Q: What surface does this nanobody cover on its target, an XdhC family protein from a Thermoanaerobaculia bacterium? Here are the sequences.

Target: MTETVDSLLAASAAEGETVALATVVAGPGTGSRLLVWPAGHTFGDLGWPRLNQRVALYAEQMFDRGAGAPLIKRFAVPGAAEAEVRIDFLSGTAR

Starting nanobody: QVQLVESGGGLVQAGGSLRLSCAASGSISSIFVMGWYRQAPGKQRELVAVINSGGNPNYADSVEGRSTISSDNAKNTVYLQLSSLKPEDTAVYYCNAIILLRGGPPGFGEYWGQGTQVTVSS

The predicted pose of the binder on its target:
């Protein structure tokens, strides 16, 4: 049984779980993805452990405000560069 | 299978407006999120706007205040209204969606349209 970002996102949707999907949309690591759950558990990799941690923390703070609109935020990465990250929230609506 | 089809592109003078449409069709179980990207000649593709299934939008800084994204969930369609267009907005505009297929591969997949050209003349 192989878990992927795509399959775990679908499983969370089927169970009505709240989760965030972070995607690097510009800059180093474009295309990389990370799932973040409200308890701080993650799955995936944006390319740097520090980026994963900062994105997860940011997503966790937004869960407390009520997950809603997609977020777009830039994060510093090594090499004086920035990664632009889109964060999409799956609502806790169960099927 | 899923197909995203963009329309509404074209040539427009600076200061003008265009409305782009993207319709998703096929064996769709659900759409998690839809959005628009653009790629100008010689540049990397960039996010323009995104809207979730609840109708909540967000925008890249470069188009905030000059664009509106909206959706018609009954038609699996997303719209991008561009106004106060500048030559710098010249690009191919691509529709993007994260979709769970009915009967397809397990999990949500990411899908792209073929793009529609927007050209803004000075």
């Amino acid at each position: 049984m192989t878990e992927t970002v795509d399959s775990l996102l679908a499983a969370s949707a089927a169970e009505g779980e709240t989760v965030a999907l972070a995607t690097v949309v510009a800059g180093p690591g474009t295309g990389s993805r990370l799932l973040v759950w409200p308890a701080g558990h993650t799955f995936g990799d944006l390319g740097w452990p520090r980026l994963n941690q900062r994105v997860a923390l940011y997503a966790e703070q937004m869960f407390d405000r009520g997950a809603g609109a997609p977020l777009i935020k830039r994060f510093a990465v090594p090499g004086a560069a920035e990664a632009e990250v889109r964060i999409d929230f799956l609502s806790g609506t169960a099927r | 299978q899923v197909q995203l089809v963009e329309s509404g592109g074209g040539l427009v003078q600076a200061g003008g407006s265009l409305r782009l449409s993207c319709a998703a069709s096929g064996s769709i179980s659900s759409i998690f999120v839809m959005g628009w990207y653009r790629q100008a000649p010689g540049k990397q593709r960039e996010l323009v706007a995104v809207i979730n299934s609840g109708g909540n939008p967000n925008y890249a800084d470069s188009v905030e205040g000059r664009s509106t994204i909206s959706s018609d969930n009954a038609k699996n369609t997303v719209y991008l209204q561009l106004s106060s267009l500048k030559p710098e907005d010249t690009a191919v505009y691509y529709c993007n969606a994260i979709i769970l297929l009915r009967g397809g591969p397990p999990g949500f997949g990411e899908y792209w349209g073929q793009g529609t050209q927007v050209t803004v003349s000075s």

A: It covers one side of a helix, the neighbouring strands and a loop. Nanobody CDR3 meets the helix around target Leu9 and Ala10, CDR1 and framework residues lie over strands carrying target Arg86, Asp88 and Leu90, and CDR2 follows the loop from target Gly68 to Pro70. Numbering runs sequentially along each chain, without an antibody scheme. All structures and binding effects here are computed, and none has been tested experimentally.

Q: Each step mutates the reference, the best nanobody so far. Is the Y59M, F108D variant worth pursuing for binding?

A: No, it is predicted to bind far worse, and yields no reliable complex. In the reference, CDR3's Phe108 rests against target Leu9, Ala10 and Ala13 and shares a backbone hydrogen bond with target Asp6. Aspartate probably suits this mostly nonpolar patch poorly. CDR2's Tyr59 only grazes target Ile72, but its replacement may contribute too.

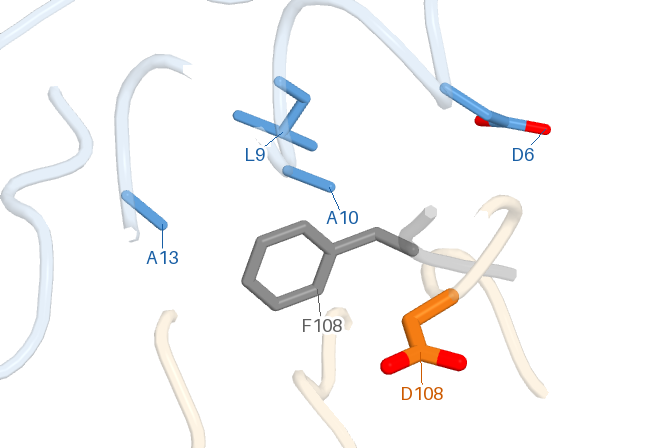
F108D beside target Asp6, Leu9, Ala10 and Ala13, with the old side chain gray, the new one orange and target residues blue. Throughout, dashed lines are the polar contacts of just the one model drawn; the text follows the consensus of the predictions, so the two can differ.

Q: Characterise the effect of N52I with F108Y on binding.

A: Strongly unfavourable in the prediction, with no dependable placement. CDR2's Asn52 normally hydrogen-bonds to the backbone of target Gly68 and leans on target Pro70. Isoleucine's side chain cannot make that bond, while tyrosine brings a hydroxyl toward the nonpolar helix patch. Either could be responsible.

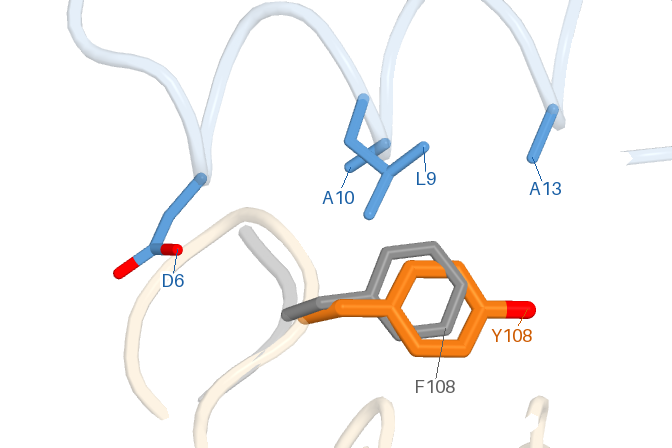
F108Y laid onto the earlier design's pose, near target Asp6, Leu9, Ala10 and Ala13.

Q: Say whether F32Y with P57T raises binding.

A: It doesn't; predicted binding falls sharply and the pose becomes uncertain. CDR1's Phe32 nestles among target Leu9, Leu21, Asp88, Phe89 and Leu90, where an added hydroxyl may be costly to bury. Pro57 merely brushes target Ala69 and Pro70, though losing its rigidity could loosen CDR2.

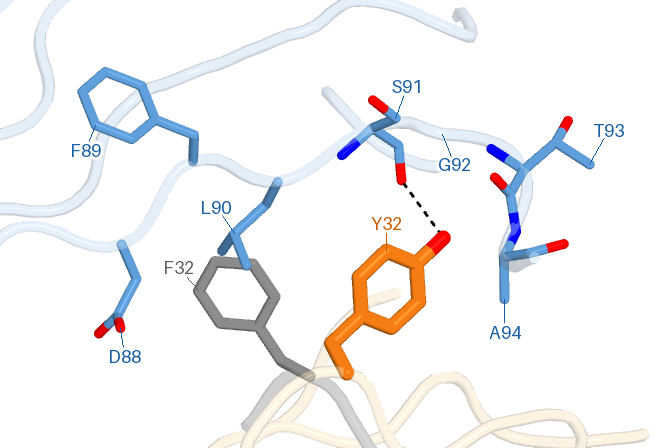
F32Y beside target residues Asp88 through Ala94.

Q: Is F32K with V50E worth pursuing?

A: No, binding is modelled as far weaker, without a trustworthy complex. Lysine puts a charge into Phe32's largely hydrophobic site. CDR2's Val50 sits against target Pro70 and Arg86, and although glutamate could in principle pair with that arginine, burying two new charges probably costs too much.

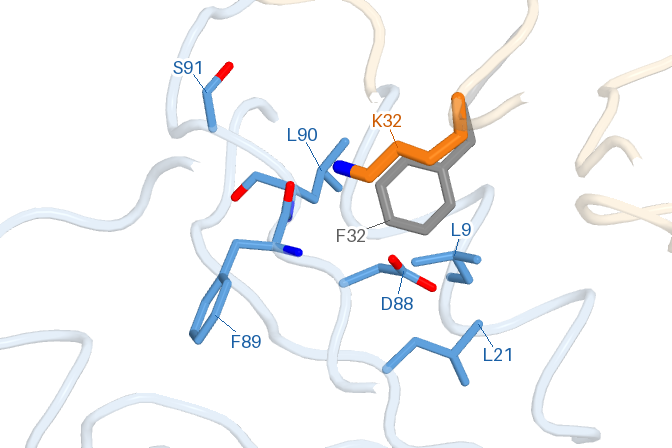
F32K laid onto the earlier design's pose, near target Leu9, Leu21, Asp88, Phe89 and Leu90.

Q: How would you characterise S30R with N56E?

A: Favourable: predicted binding improves, and this becomes the reference. CDR1's Ser30 has no lasting contact, whereas the longer arginine just reaches target Ala13 and Leu90. In CDR2, Glu56 lies against target Ala69 as asparagine did. These small contact changes don't explain the gain or show which mutation supplies it.

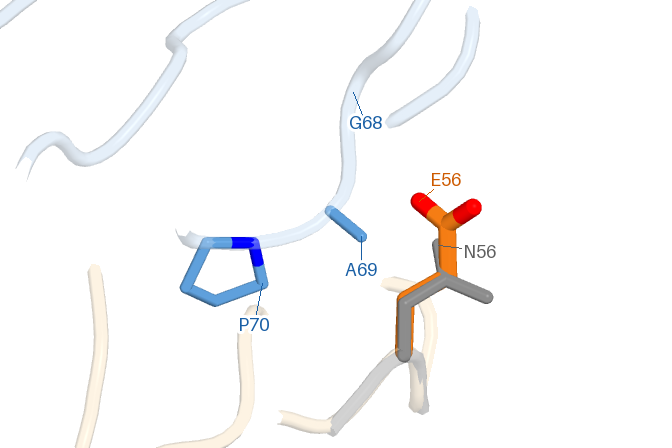
N56E beside target Gly68, Ala69 and Pro70.

Q: Does V33T with L100I raise binding?

A: It doesn't; the prediction is much worse, with no settled pose. CDR1's Val33 lies against target Asp88, and CDR3's Leu100 skims target Ala10. Threonine adds polarity at similar size, and isoleucine moves a branch nearer the backbone. The contacts offer no clear reason why such modest changes cost so much.

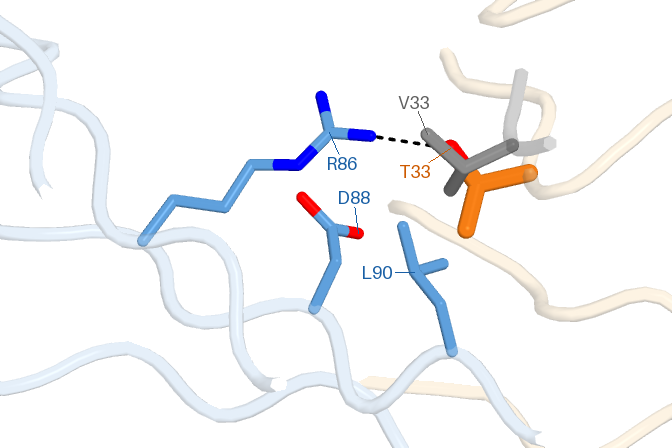
V33T beside target Arg86, Asp88 and Leu90.

Q: Is V33T with I98L worth pursuing?

A: Yes, it is predicted to bind better, and both mutations join the reference. Thr33 keeps valine's contact with target Asp88 and adds a hydrogen bond to target Arg86, so its hydroxyl seems to suit this charged pair. In CDR3, Ile98 only grazes target Leu21 and Arg86, while Leu98 settles against target Asp88. The nanobody's Leu100 also gains packing with target Ala10, and its Phe108 with target Asp6. Since V33T appears in the previous step too, its effect seems to depend on the accompanying mutation.

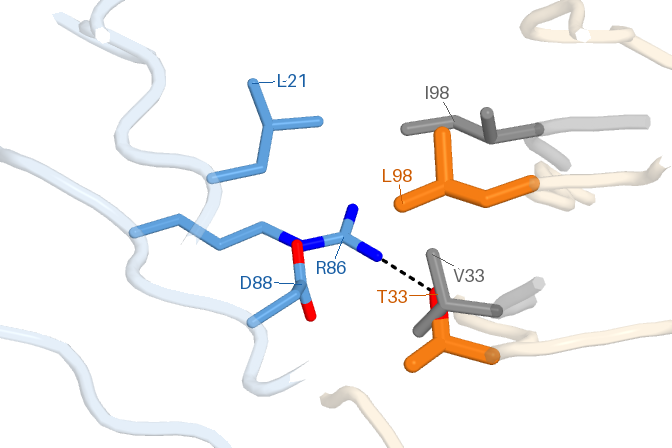
V33T and I98L beside target Leu21, Arg86 and Asp88.

Q: Characterise the effect of L100I with L101R.

A: Unfavourable: predicted binding suffers. Ile100 touches target Ala10 just as leucine does, and neighbouring position 101 in CDR3 has no steady contact before or after, so the contacts leave the loss unexplained. L100I now features in two weaker variants, which suggests a preference for leucine without isolating it.

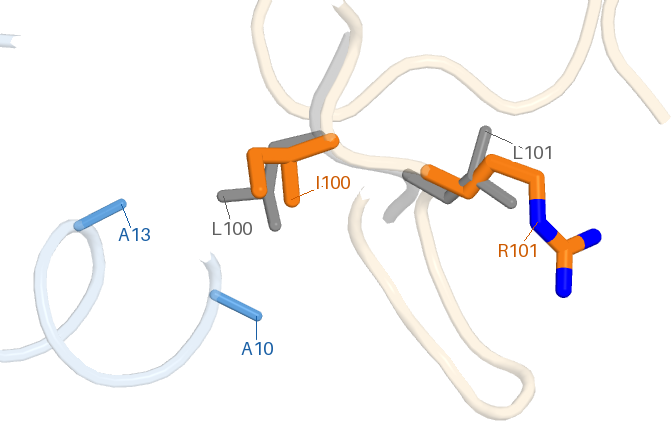
L100I and L101R near target Ala10 and Ala13.

Q: Say whether L98F with P106D raises binding.

A: It doesn't; it lowers it in the model. Phe98 keeps the contact with target Asp88 and adds target Leu21, but Asp106 gives up proline's light touch on target Ala10. Elsewhere in CDR3, Leu100 loses its packing with target Ala10, and Phe108 with target Asp6. The bulkier ring or the missing proline may shift the loop on the helix.

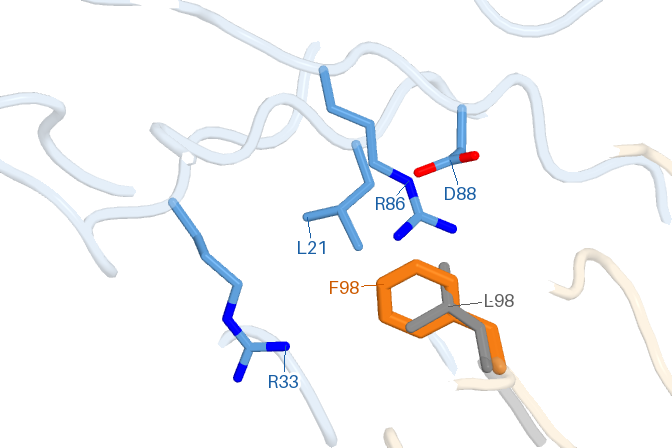
L98F beside target Leu21, Arg33, Arg86 and Asp88.

Q: Is F32L with L101R worth pursuing?

A: No, it is expected to bind far worse, and no convincing pose emerges. In the current reference, the nanobody's Phe32 rests on target Leu90. Leucine stays hydrophobic but lacks the broad, flat ring, which may matter here. Leu101 has no steady contact to lose, though arginine could affect CDR3 indirectly.

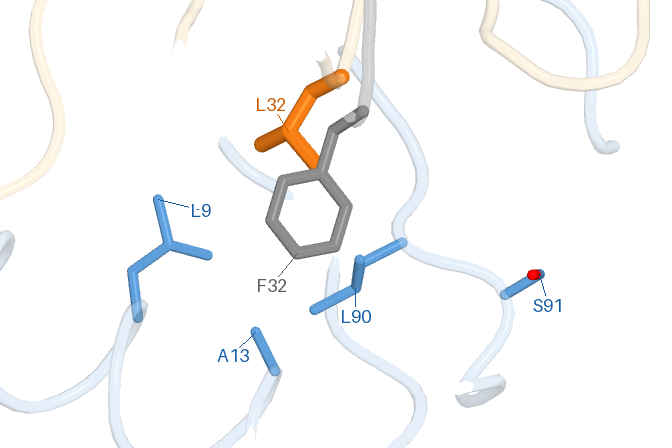
F32L beside target Leu9, Ala13, Leu90 and Ser91.

Q: Characterise the effect of R30S with F108N.

A: Very unfavourable: predicted binding drops steeply. In this reference, the nanobody's Arg30 hydrogen-bonds to the backbone of target Ser91 and Thr93, and the restored serine makes no lasting contact. Phe108 spans target Asp6, Leu9, Ala10 and Leu90, whereas the smaller, polar asparagine keeps only target Ala10. Both losses plausibly count.

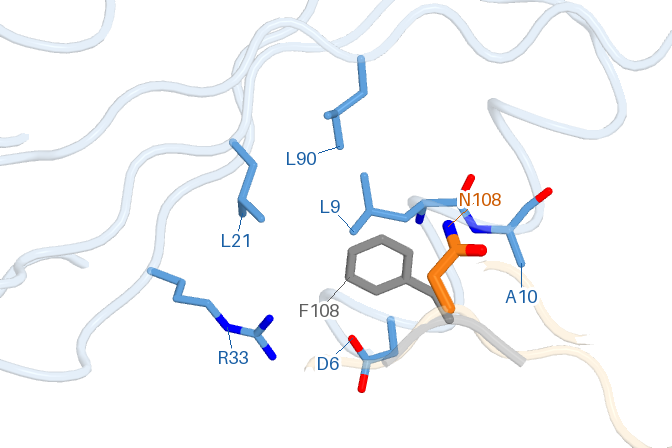
F108N among target Asp6, Leu9, Ala10, Leu21, Arg33 and Leu90.

Q: Does F32L with E56K raise binding?

A: It doesn't; computed binding is much poorer, and the placement is unreliable. The nanobody again loses its ring against target Leu90, while lysine reverses the charge beside target Ala69. With arginines on this face of the target, added positive charge may be unwelcome, but F32L could account for the loss alone.

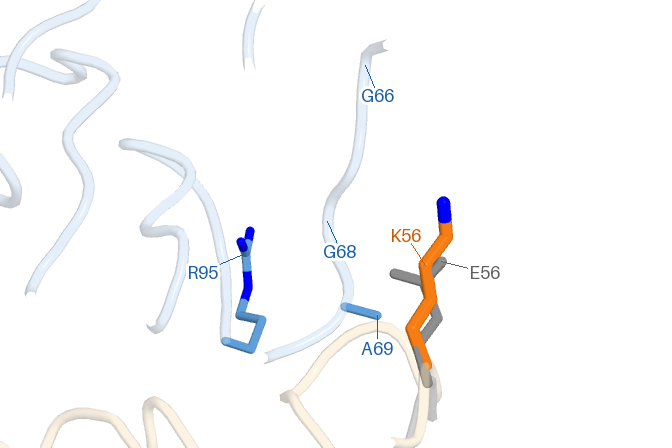
E56K near target Gly66, Gly68, Ala69 and Arg95.

Q: Is I51L with S53R worth pursuing?

A: No, predicted binding is far worse, with no credible complex. CDR2's Ile51 only brushes target Pro70, and Ser53 has no steady partner, so lost contacts explain little. These positions flank the nanobody's Asn52, and changing their shape might disturb its bond to the target loop.

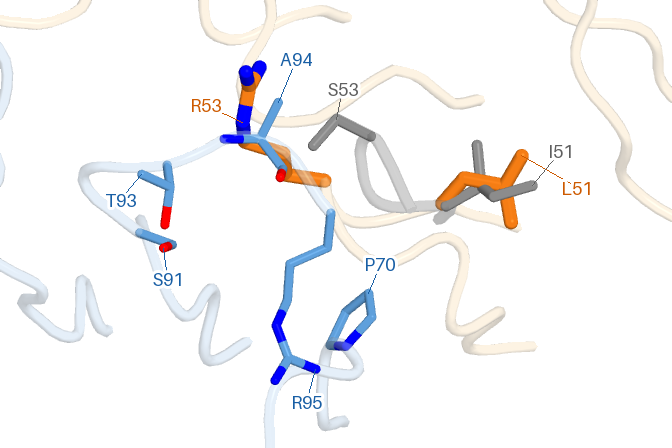
S53R and I51L laid onto the earlier design's pose, near target Pro70, Ser91, Thr93, Ala94 and Arg95.

Q: How would you characterise E56V with F108Y?

A: Strongly unfavourable for modelled binding, and the pose is left in doubt. Valine removes the charge and shortens the side chain beside target Ala69. Tyrosine again adds a hydroxyl where Phe108 meets target Leu9, Ala10 and Leu90. Both variants carrying F108Y fare badly, hinting that this patch prefers a plain ring, though each has a second mutation.

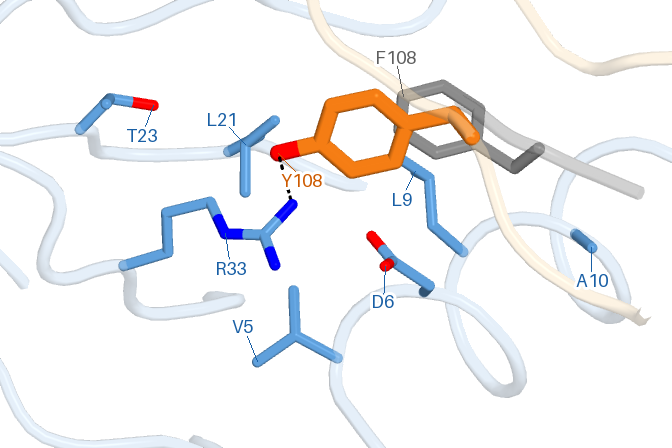
F108Y among target Val5, Asp6, Leu9, Ala10, Leu21, Thr23 and Arg33.

Q: Say whether T33H with E56R raises binding.

A: It doesn't; a large drop is predicted, with no well-defined complex. Histidine may be too bulky where the nanobody's Thr33 bonds to target Arg86 and fits against target Asp88. Arginine, like lysine earlier, reverses the charge beside target Ala69. Their effects cannot be separated.

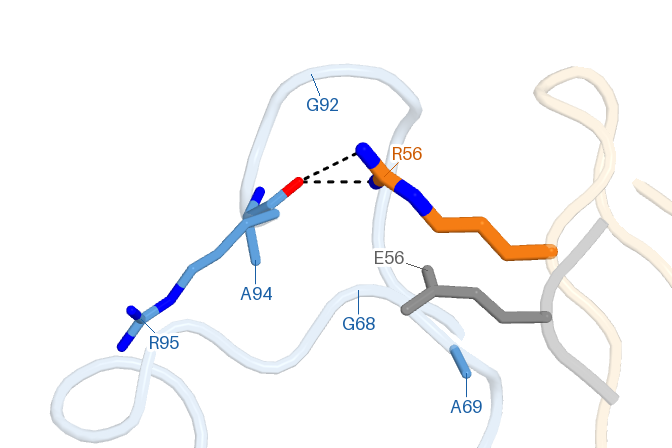
E56R near target Gly68, Ala69, Gly92, Ala94 and Arg95.

Q: Is I51L with Y59K worth pursuing?

A: No, it is predicted to bind far worse. Both CDR2 positions lose their light contacts, with target Pro70 and Ile72 respectively. The nanobody's Asn58 gains packing with target Pro70, but its Thr33 loses target Asp88, and framework Leu47 loses target Val25 and Arg86. This suggests that peripheral residues help position the central ones.

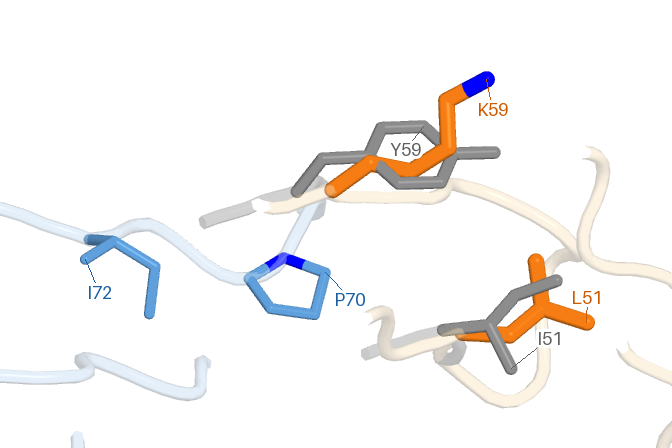
I51L and Y59K near target Pro70 and Ile72.

Q: Characterise the effect of N52L with E56D.

A: Markedly unfavourable: predicted binding suffers badly. Leu52 lies along target Gly68, Ala69 and Pro70 but forfeits asparagine's hydrogen bond, while the shorter Asp56 still touches target Ala69. Farther away, the nanobody's Thr33 loses its packing with target Asp88, and Phe108 with target Ala10. Nonpolar contact seems a poor substitute for that bond, consistent with N52I, although E56D may share the cost.

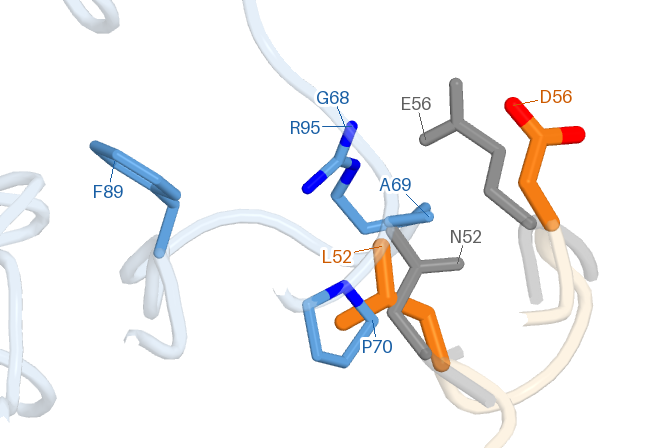
N52L and E56D near target Gly68, Ala69, Pro70, Phe89 and Arg95.

Q: Which design comes out best overall?

A: The one carrying S30R, V33T, N56E and I98L. It is predicted to bind better than the starting nanobody, with a confidently modelled interface.

Final nanobody: QVQLVESGGGLVQAGGSLRLSCAASGSISRIFTMGWYRQAPGKQRELVAVINSGGEPNYADSVEGRSTISSDNAKNTVYLQLSSLKPEDTAVYYCNALILLRGGPPGFGEYWGQGTQVTVSS

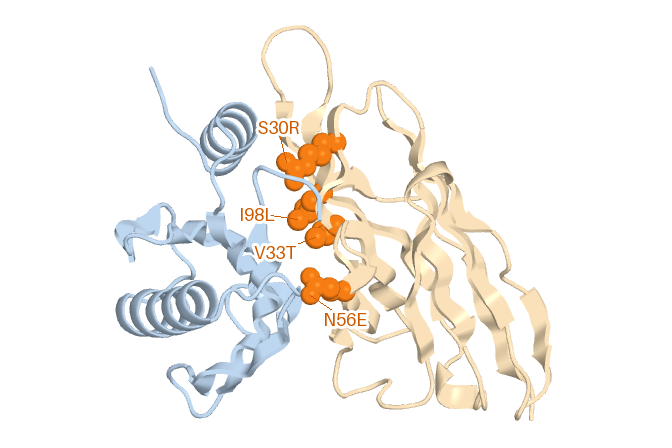
The whole final complex, with the target pale blue, the nanobody pale orange and the side chains that differ from the start as orange spheres.

Q: What does this target want from a binder?

A: The predictions favour nonpolar cover for the helix and target Leu90, supplied by the nanobody's Phe32, Leu100 and Phe108. At target Arg86 they favour hydrogen-bonding partners: Thr33, Tyr37 and Asn96. Around these, the nanobody's Leu47 covers target Val25 and Ile72, Val50 meets target Pro70 and Arg86, and Leu98 meets target Asp88.

The target's loops offer backbone hydrogen bonds, taken up by the nanobody's Asn52 at target Gly68, Asn58 at target Pro70, and the long Arg30 at target Ser91 and Thr93. Glutamate is the favoured option at nanobody position 56, beside target Ala69.

The predictions argue against replacing either phenylalanine, even with tyrosine, making position 52 hydrophobic, adding bulk at 33 or 98, or placing positive charge at 56. Lightly contacting nanobody residues such as Ile51 and Tyr59 also deserve caution. Because every step pairs two mutations, each single-position preference remains an inference.